# Designing a Nanobody Against ArsR1

The target is the arsenic resistance transcriptional regulator ArsR1 from *Fundidesulfovibrio*.

Target sequence: MKSFPSLFKALSDETRLRIVHLLADGELCVCDLTHALEMPQSTISRHLAHLKNAGLVSDRRHKTWAFYRLADDAPPLAREIVDTLTRHMKTVEPARKDLAALGKYRCCPDRNCEQPPKRGGRS

Starting nanobody, numbered sequentially along the chain: DVQLVESGGGLVHPGGSLRLSCAASGRTSIIFAMGWFRQAPGKDREFVAAITRNHGNTYYADSVQGRFTISRDNDKNSVYLQMNSLKPEDTAVYYCAALTSYRFTTDAEEYNYWGRGTQVTVSS

The two are predicted to dock like this:
Amino acid sequence: MKSFPSLFKALSDETRLRIVHLLADGELCVCDLTHALEMPQSTISRHLAHLKNAGLVSDRRHKTWAFYRLADDAPPLAREIVDTLTRHMKTVEPARKDLAALGKYRCCPDRNCEQPPKRGGRS
Amino acid sequence: DVQLVESGGGLVHPGGSLRLSCAASGRTSIIFAMGWFRQAPGKDREFVAAITRNHGNTYYADSVQGRFTISRDNDKNSVYLQMNSLKPEDTAVYYCAALTSYRFTTDAEEYNYWGRGTQVTVSS
């Protein structure tokens, strides 16, 4: 039994549950998560490190962006627990509001993505 | 340990519509996304559309954007492809496919489970 306690420890935090819920449909950058969860980047990064150390998320870099996703090589139990959690969290606050916020705004790693203009008219 | 069964193919005139269905069974909890690929005679399989299991994000090939709509049922074990404004170049065998990786891709080689295919023919 490789790390069942560390799996449950990683998921025993509201912020980490919200992160896992948002990652359920694919990769997000740290900026996406800070926007959707309305939390500082340093807080999000610390929780992502916890999840990565527990084997629940993996990351990659593209230019200056770090992208995170649920880990494909997570143990079967972890994958099934995450699937069950995300199904039950869809209608629970704050997870429902997190998902809605993500759908409204996404950071873009390349110039081809849509991003809200900043004050002053830059795109 | 996932089985996919397609239905709804057939023959239509250009401009017509068809609705394809795919039902998944078995260990469906490992599915990240389900979707459709198609293969015309003598060509490689090409991505058509996909929908993610958990939050329902959708992806479409450029050639079908605006004409095809992918959807799913509430229990997420079935997906549907509504094909409108069909053209002769849409003629192909359509395959349901399931992706278990959390990183979305349109590369057919990365999809883990496949249906047997259903023929769609659009005759001019």

All structures and outcomes here are computed predictions, and none has been measured.

## Trial 1

What happens when the binder's CDR3 tyrosine 102 changes to tryptophan?

Prediction: The variant is expected to bind more weakly than the starting design, which remains the current lead. Tyrosine rests against target Leu70 and Arg79, with a backbone hydrogen bond to Asp72. Tryptophan keeps these and adds contact with Ala24 and Asp72, so lost contacts do not explain the result.

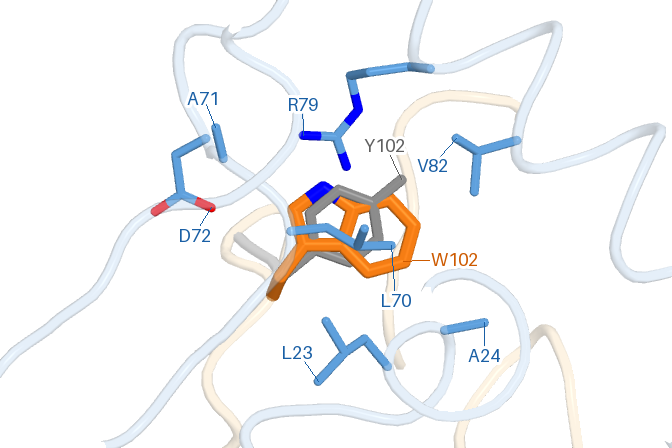
Tyrosine 102 to tryptophan near Leu70, Asp72 and Arg79, with the old side chain gray, the new one orange and target residues blue. Here and below, any dashes link polar atoms that lie close in one sampled model; a bond that most other predictions lack is treated as absent in the text.

## Trial 2

How does the binder fare with glycine 56 to histidine in CDR2, plus serine 101 to histidine and arginine 103 to glutamate in CDR3?

Prediction: The calculation strongly disfavors this combination. The original residues bond to target Asp25, Asp72 and Glu27, respectively. The variant cannot be placed reliably on the target, so its contacts are unknown and no single replacement can be blamed.

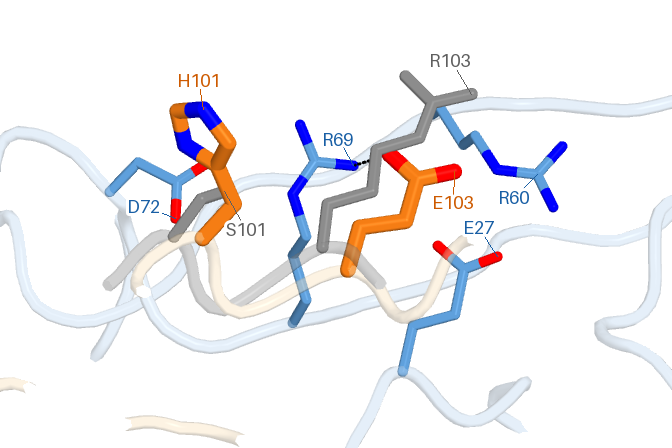
Serine 101 to histidine and arginine 103 to glutamate, with target Glu27, Arg60, Arg69 and Asp72.

## Trial 3

What follows from changing the binder's CDR2 asparagine 57 to histidine?

Prediction: Computed binding is about the same, and the current lead stays. Both side chains only graze target Asp25. The binder shifts, and its Gly56 loses a backbone hydrogen bond to Asp25 without evident cost.

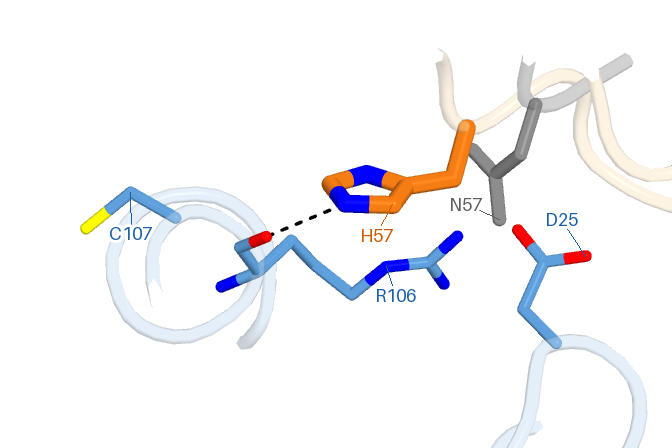
Asparagine 57 to histidine, with target Asp25, Arg106 and Cys107.

## Trial 4

What does arginine 103 to glutamate do alone in the binder's CDR3?

Prediction: It is predicted to bind more weakly. Arginine lies against target Arg60 and Arg69, despite their matching charge, and forms a salt bridge with target Glu27. Glutamate pairs with Arg69 but loses the Glu27 and Arg60 contacts. Arginine's reach across this mixed patch may be worth more than relieving the repulsion.

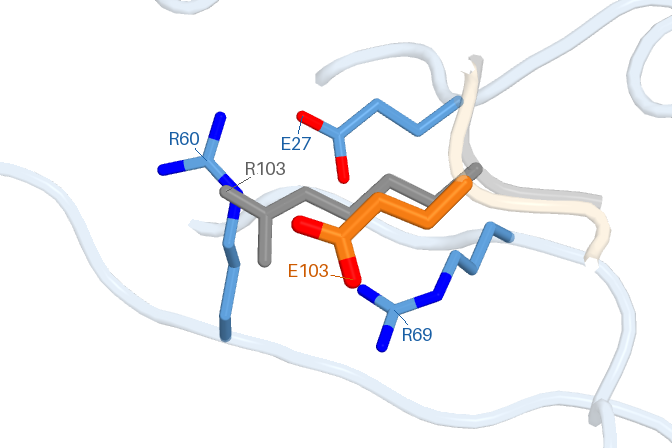
Arginine 103 to glutamate, with target Glu27, Arg60 and Arg69.

## Trial 5

How does the binder respond to threonine 100 to valine in CDR3?

Prediction: The calculation shows little difference, leaving the current lead in place. Both residues hydrogen-bond to target Arg79 through their backbone, which suggests that threonine's hydroxyl contributes little.

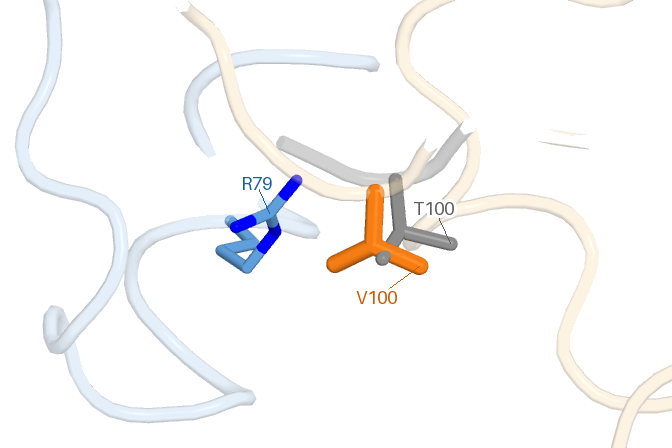
Threonine 100 to valine, beside target Arg79.

## Trial 6

What is the effect of phenylalanine 32 to isoleucine in the binder's CDR1?

Prediction: Modelled binding hardly changes, so phenylalanine stays. Its ring covers target Asp25 and Gly26, whereas isoleucine reaches only Asp25. Binder Asn54 gains a hydrogen bond to Asp25 as Gly56 loses its own. A smaller nonpolar side chain appears adequate here.

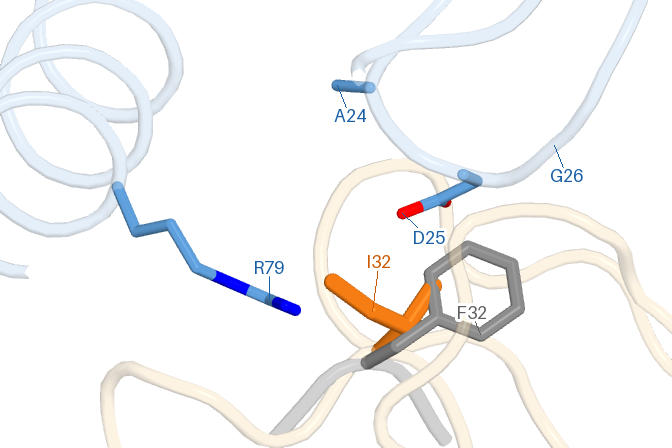
Phenylalanine 32 to isoleucine, near target Asp25 and Gly26.

## Trial 7

What if the binder combines serine 29 to asparagine in CDR1 with threonine 100 to valine and tyrosine 102 to phenylalanine in CDR3?

Prediction: This set is disfavored by the calculation. Serine sits against target Asp83, while asparagine only brushes Glu80. Valine keeps the backbone bond to Arg79, and phenylalanine retains tyrosine's contacts while adding Arg69 and Ala71. Valine was neutral alone, so suspicion falls on the other replacements, though neither is isolated.

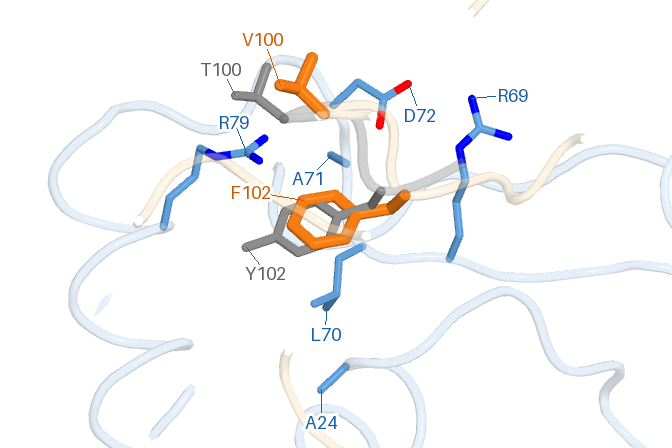
Tyrosine 102 to phenylalanine and threonine 100 to valine, near target Arg69, Leu70, Asp72 and Arg79.

## Trial 8

What comes of changing the binder's CDR2 asparagine 54 to histidine?

Prediction: The variant is predicted to bind more tightly and becomes the current lead. Asparagine hydrogen-bonds to target Thr86. Histidine instead lies against Thr86 and Asp83 and hydrogen-bonds to Asp83, keeping the Ala24 contact and the backbone bond to Asp25. A polar ring probably fills this helical surface better. The gain comes despite a lost backbone bond to Lys90 and less contact between binder Arg103 and target Glu27.

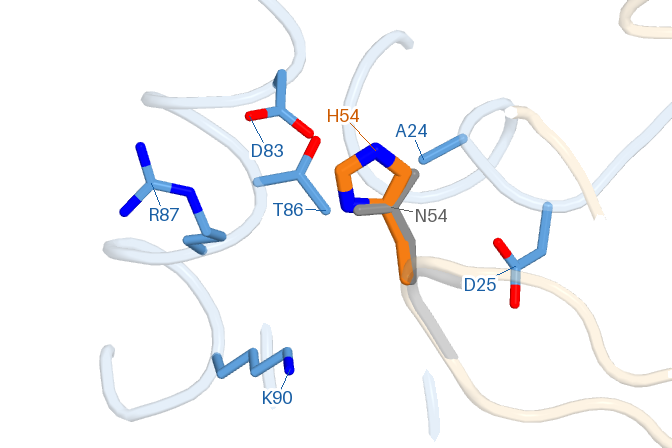
Asparagine 54 to histidine, with target Ala24, Asp25, Asp83 and Thr86.

## Trial 9

How does the binder fare with isoleucine 30 to arginine and isoleucine 31 to threonine in CDR1, plus threonine 100 to tyrosine in CDR3?

Prediction: The calculation favors this design, and all three replacements join the current lead. Tyrosine keeps the backbone bond to target Arg79, rests against Arg79 and Asp72, and hydrogen-bonds to the Asp72 backbone. Arg30 loses isoleucine's backbone bond to Arg79 and only skims Pro76 and Arg79. Position 31, previously without a steady contact, now grazes Arg79. Binder Ser29 also gains hydrogen bonds to Arg79 and Glu80. Tyrosine is a plausible contributor, but the credit belongs to the set.

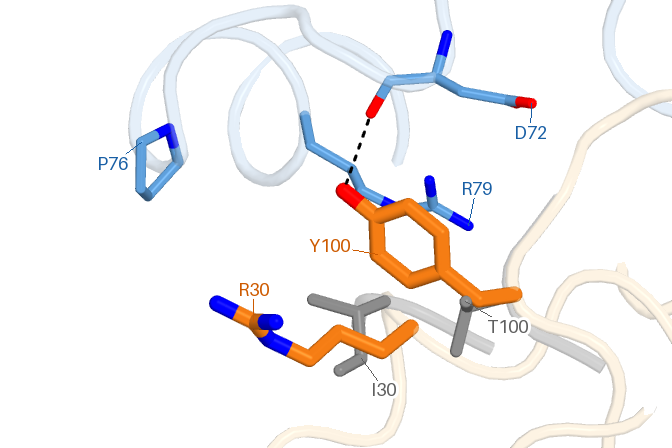
Threonine 100 to tyrosine and isoleucine 30 to arginine, with target Asp72, Pro76 and Arg79.

## Trial 10

What results from the binder's arginine 30 to lysine in CDR1, histidine 54 to tyrosine in CDR2 and tyrosine 102 to histidine in CDR3?

Prediction: The variant is expected to bind far more weakly. Tyr54 preserves histidine's contacts, and Lys30 gains a backbone bond to target Arg79. His102 adds hydrogen bonds to Leu70 and Asp72 but no longer touches Ala71 or Arg79. Binder Ser29 and Tyr100 lose their backbone bonds to Arg79, and Ser29 also releases Glu80. New contacts with target Glu114 and Pro116 do not compensate. A loosened hold around Arg79 may be responsible, though no replacement is isolated.

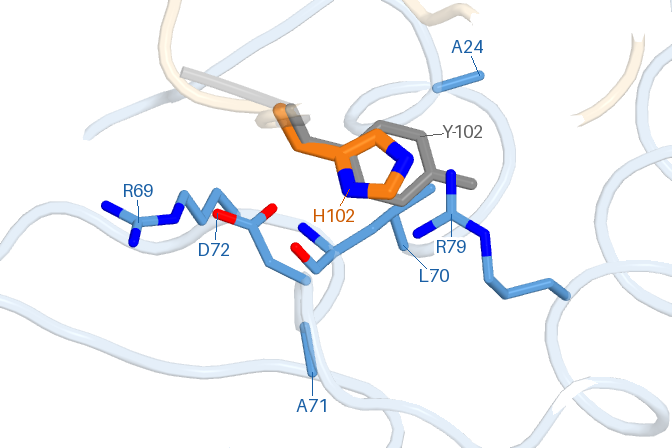
Tyrosine 102 to histidine, near target Leu70, Ala71, Asp72 and Arg79.

## Trial 11

What happens with arginine 27 to lysine in the binder's CDR1?

Prediction: Computed binding stays about level, and arginine is retained. It has only a glancing contact with target Glu80, while lysine has no lasting contact. So marginal an interaction apparently costs little to lose.

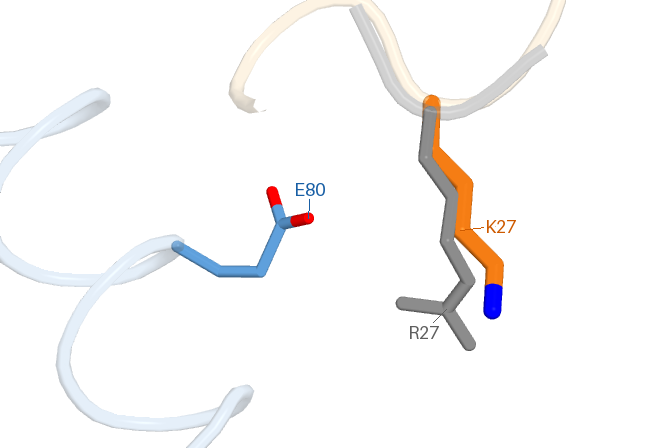
Arginine 27 to lysine, near target Glu80.

## Trial 12

What does asparagine 57 to tyrosine do in the binder's CDR2?

Prediction: Tighter binding is predicted, making this the current lead. Where asparagine only grazes target Asp25, tyrosine settles against both Asp25 and Arg122, near the target's C-terminus. The larger ring may bridge a gap that asparagine and histidine leave open. In the binder's CDR3, Tyr100 and Tyr102 lose some contact with target Asp72 and Arg69, respectively.

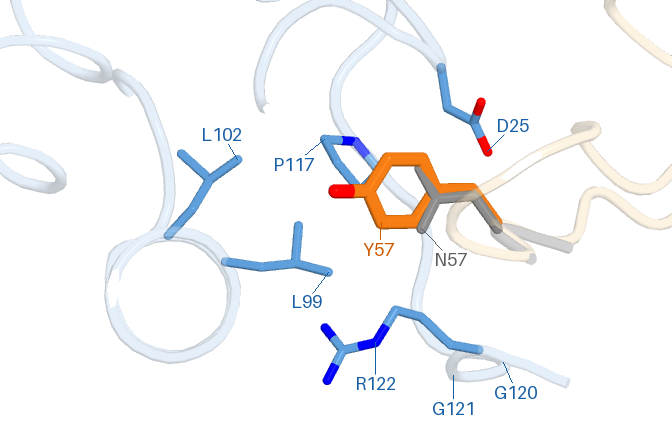
Asparagine 57 to tyrosine, with target Asp25, Gly120, Gly121 and Arg122.

## Trial 13

How does the binder respond to threonine 58 to histidine in CDR2?

Prediction: The calculation has no clear preference, so threonine stays. Its hydrogen bond to the backbone of target Gly120 gives way to light contact with Lys118 and Arg119, while binder Tyr59 meets Pro117. The target's tail seems to accept either arrangement.

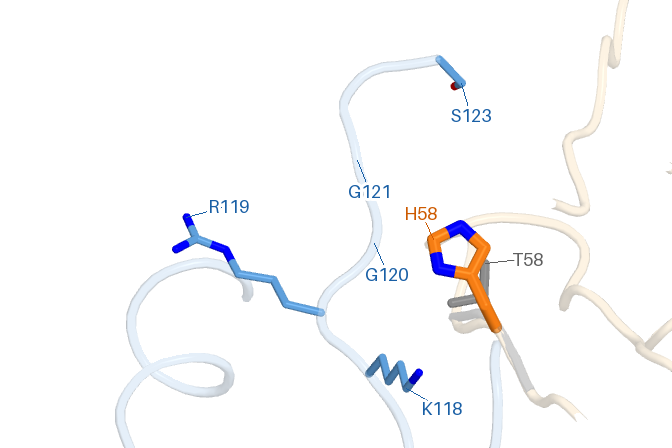
Threonine 58 to histidine, with target Lys118, Arg119 and Gly120.

## Trial 14

What follows from phenylalanine 32 to arginine in the binder's CDR1?

Prediction: Arginine is disfavored by the calculation. It touches target Asp25 and hydrogen-bonds to its backbone, but forms no salt bridge. The Gly26 contact and binder Gly56's bond to Asp25 disappear. Isoleucine lost these too without penalty, so the likelier cost is an unpaired charge in a spot that suits nonpolar side chains.

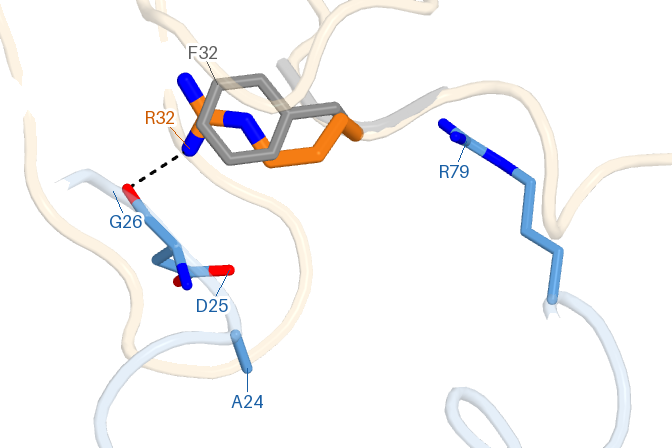
Phenylalanine 32 to arginine, near target Asp25 and Gly26.

## Trial 15

What is the effect of threonine 52 to serine in the binder's CDR2?

Prediction: The variant is predicted to bind more weakly. Both residues touch and hydrogen-bond to target Asp25. The binder repositions, and its Arg27 even gains a salt bridge with target Glu80. These contacts do not explain the decline, though threonine's methyl group may help steady the loop.

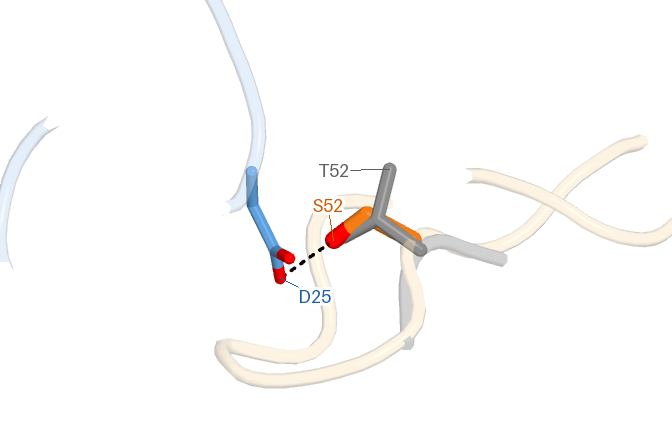
Threonine 52 to serine, beside target Asp25.

## What the target wants from a binder

The best design comes from trial 12 and is predicted to bind far more tightly than the start, with a confidently modelled interface. It carries isoleucine 30 to arginine, isoleucine 31 to threonine, asparagine 54 to histidine, asparagine 57 to tyrosine and threonine 100 to tyrosine.

Final sequence: DVQLVESGGGLVHPGGSLRLSCAASGRTSRTFAMGWFRQAPGKDREFVAAITRHHGYTYYADSVQGRFTISRDNDKNSVYLQMNSLKPEDTAVYYCAALYSYRFTTDAEEYNYWGRGTQVTVSS

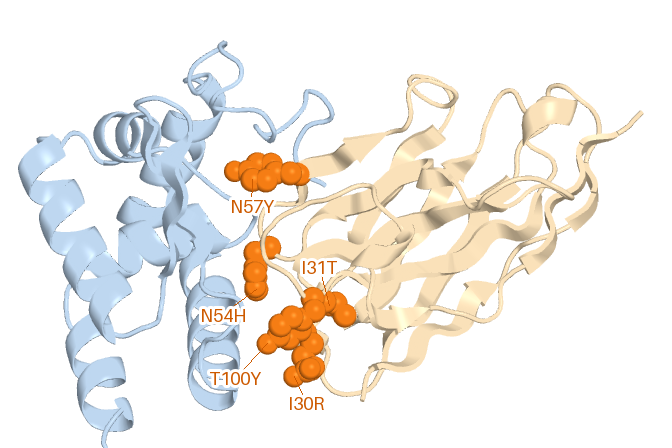
The final complex, with the target pale blue, the binder pale orange and side chains that differ from the start as orange spheres.

Around target Asp25 and Asp83, the predictions favor a CDR2 with threonine at 52, a hydrogen-bonding ring such as histidine at 54 and tyrosine at 57, alongside a nonpolar residue at CDR1 position 32. Binder Arg53 forms a salt bridge with Asp83 and His55 rests against target His21, Asp25 and Leu99, though neither was varied.

Around target Asp72 and Arg79, the favored design holds on through Ser29, Tyr100, Ser101 and Tyr102, with Arg103 beside target Arg69. Tyr100 is supported only together with Arg30 and Thr31. Binder positions 27 and 58 tolerate the replacements tried.

The predictions argue against arginine at 32, serine at 52, tryptophan at 102 and glutamate at 103, and suggest caution with combinations that loosen the hold on target Arg79.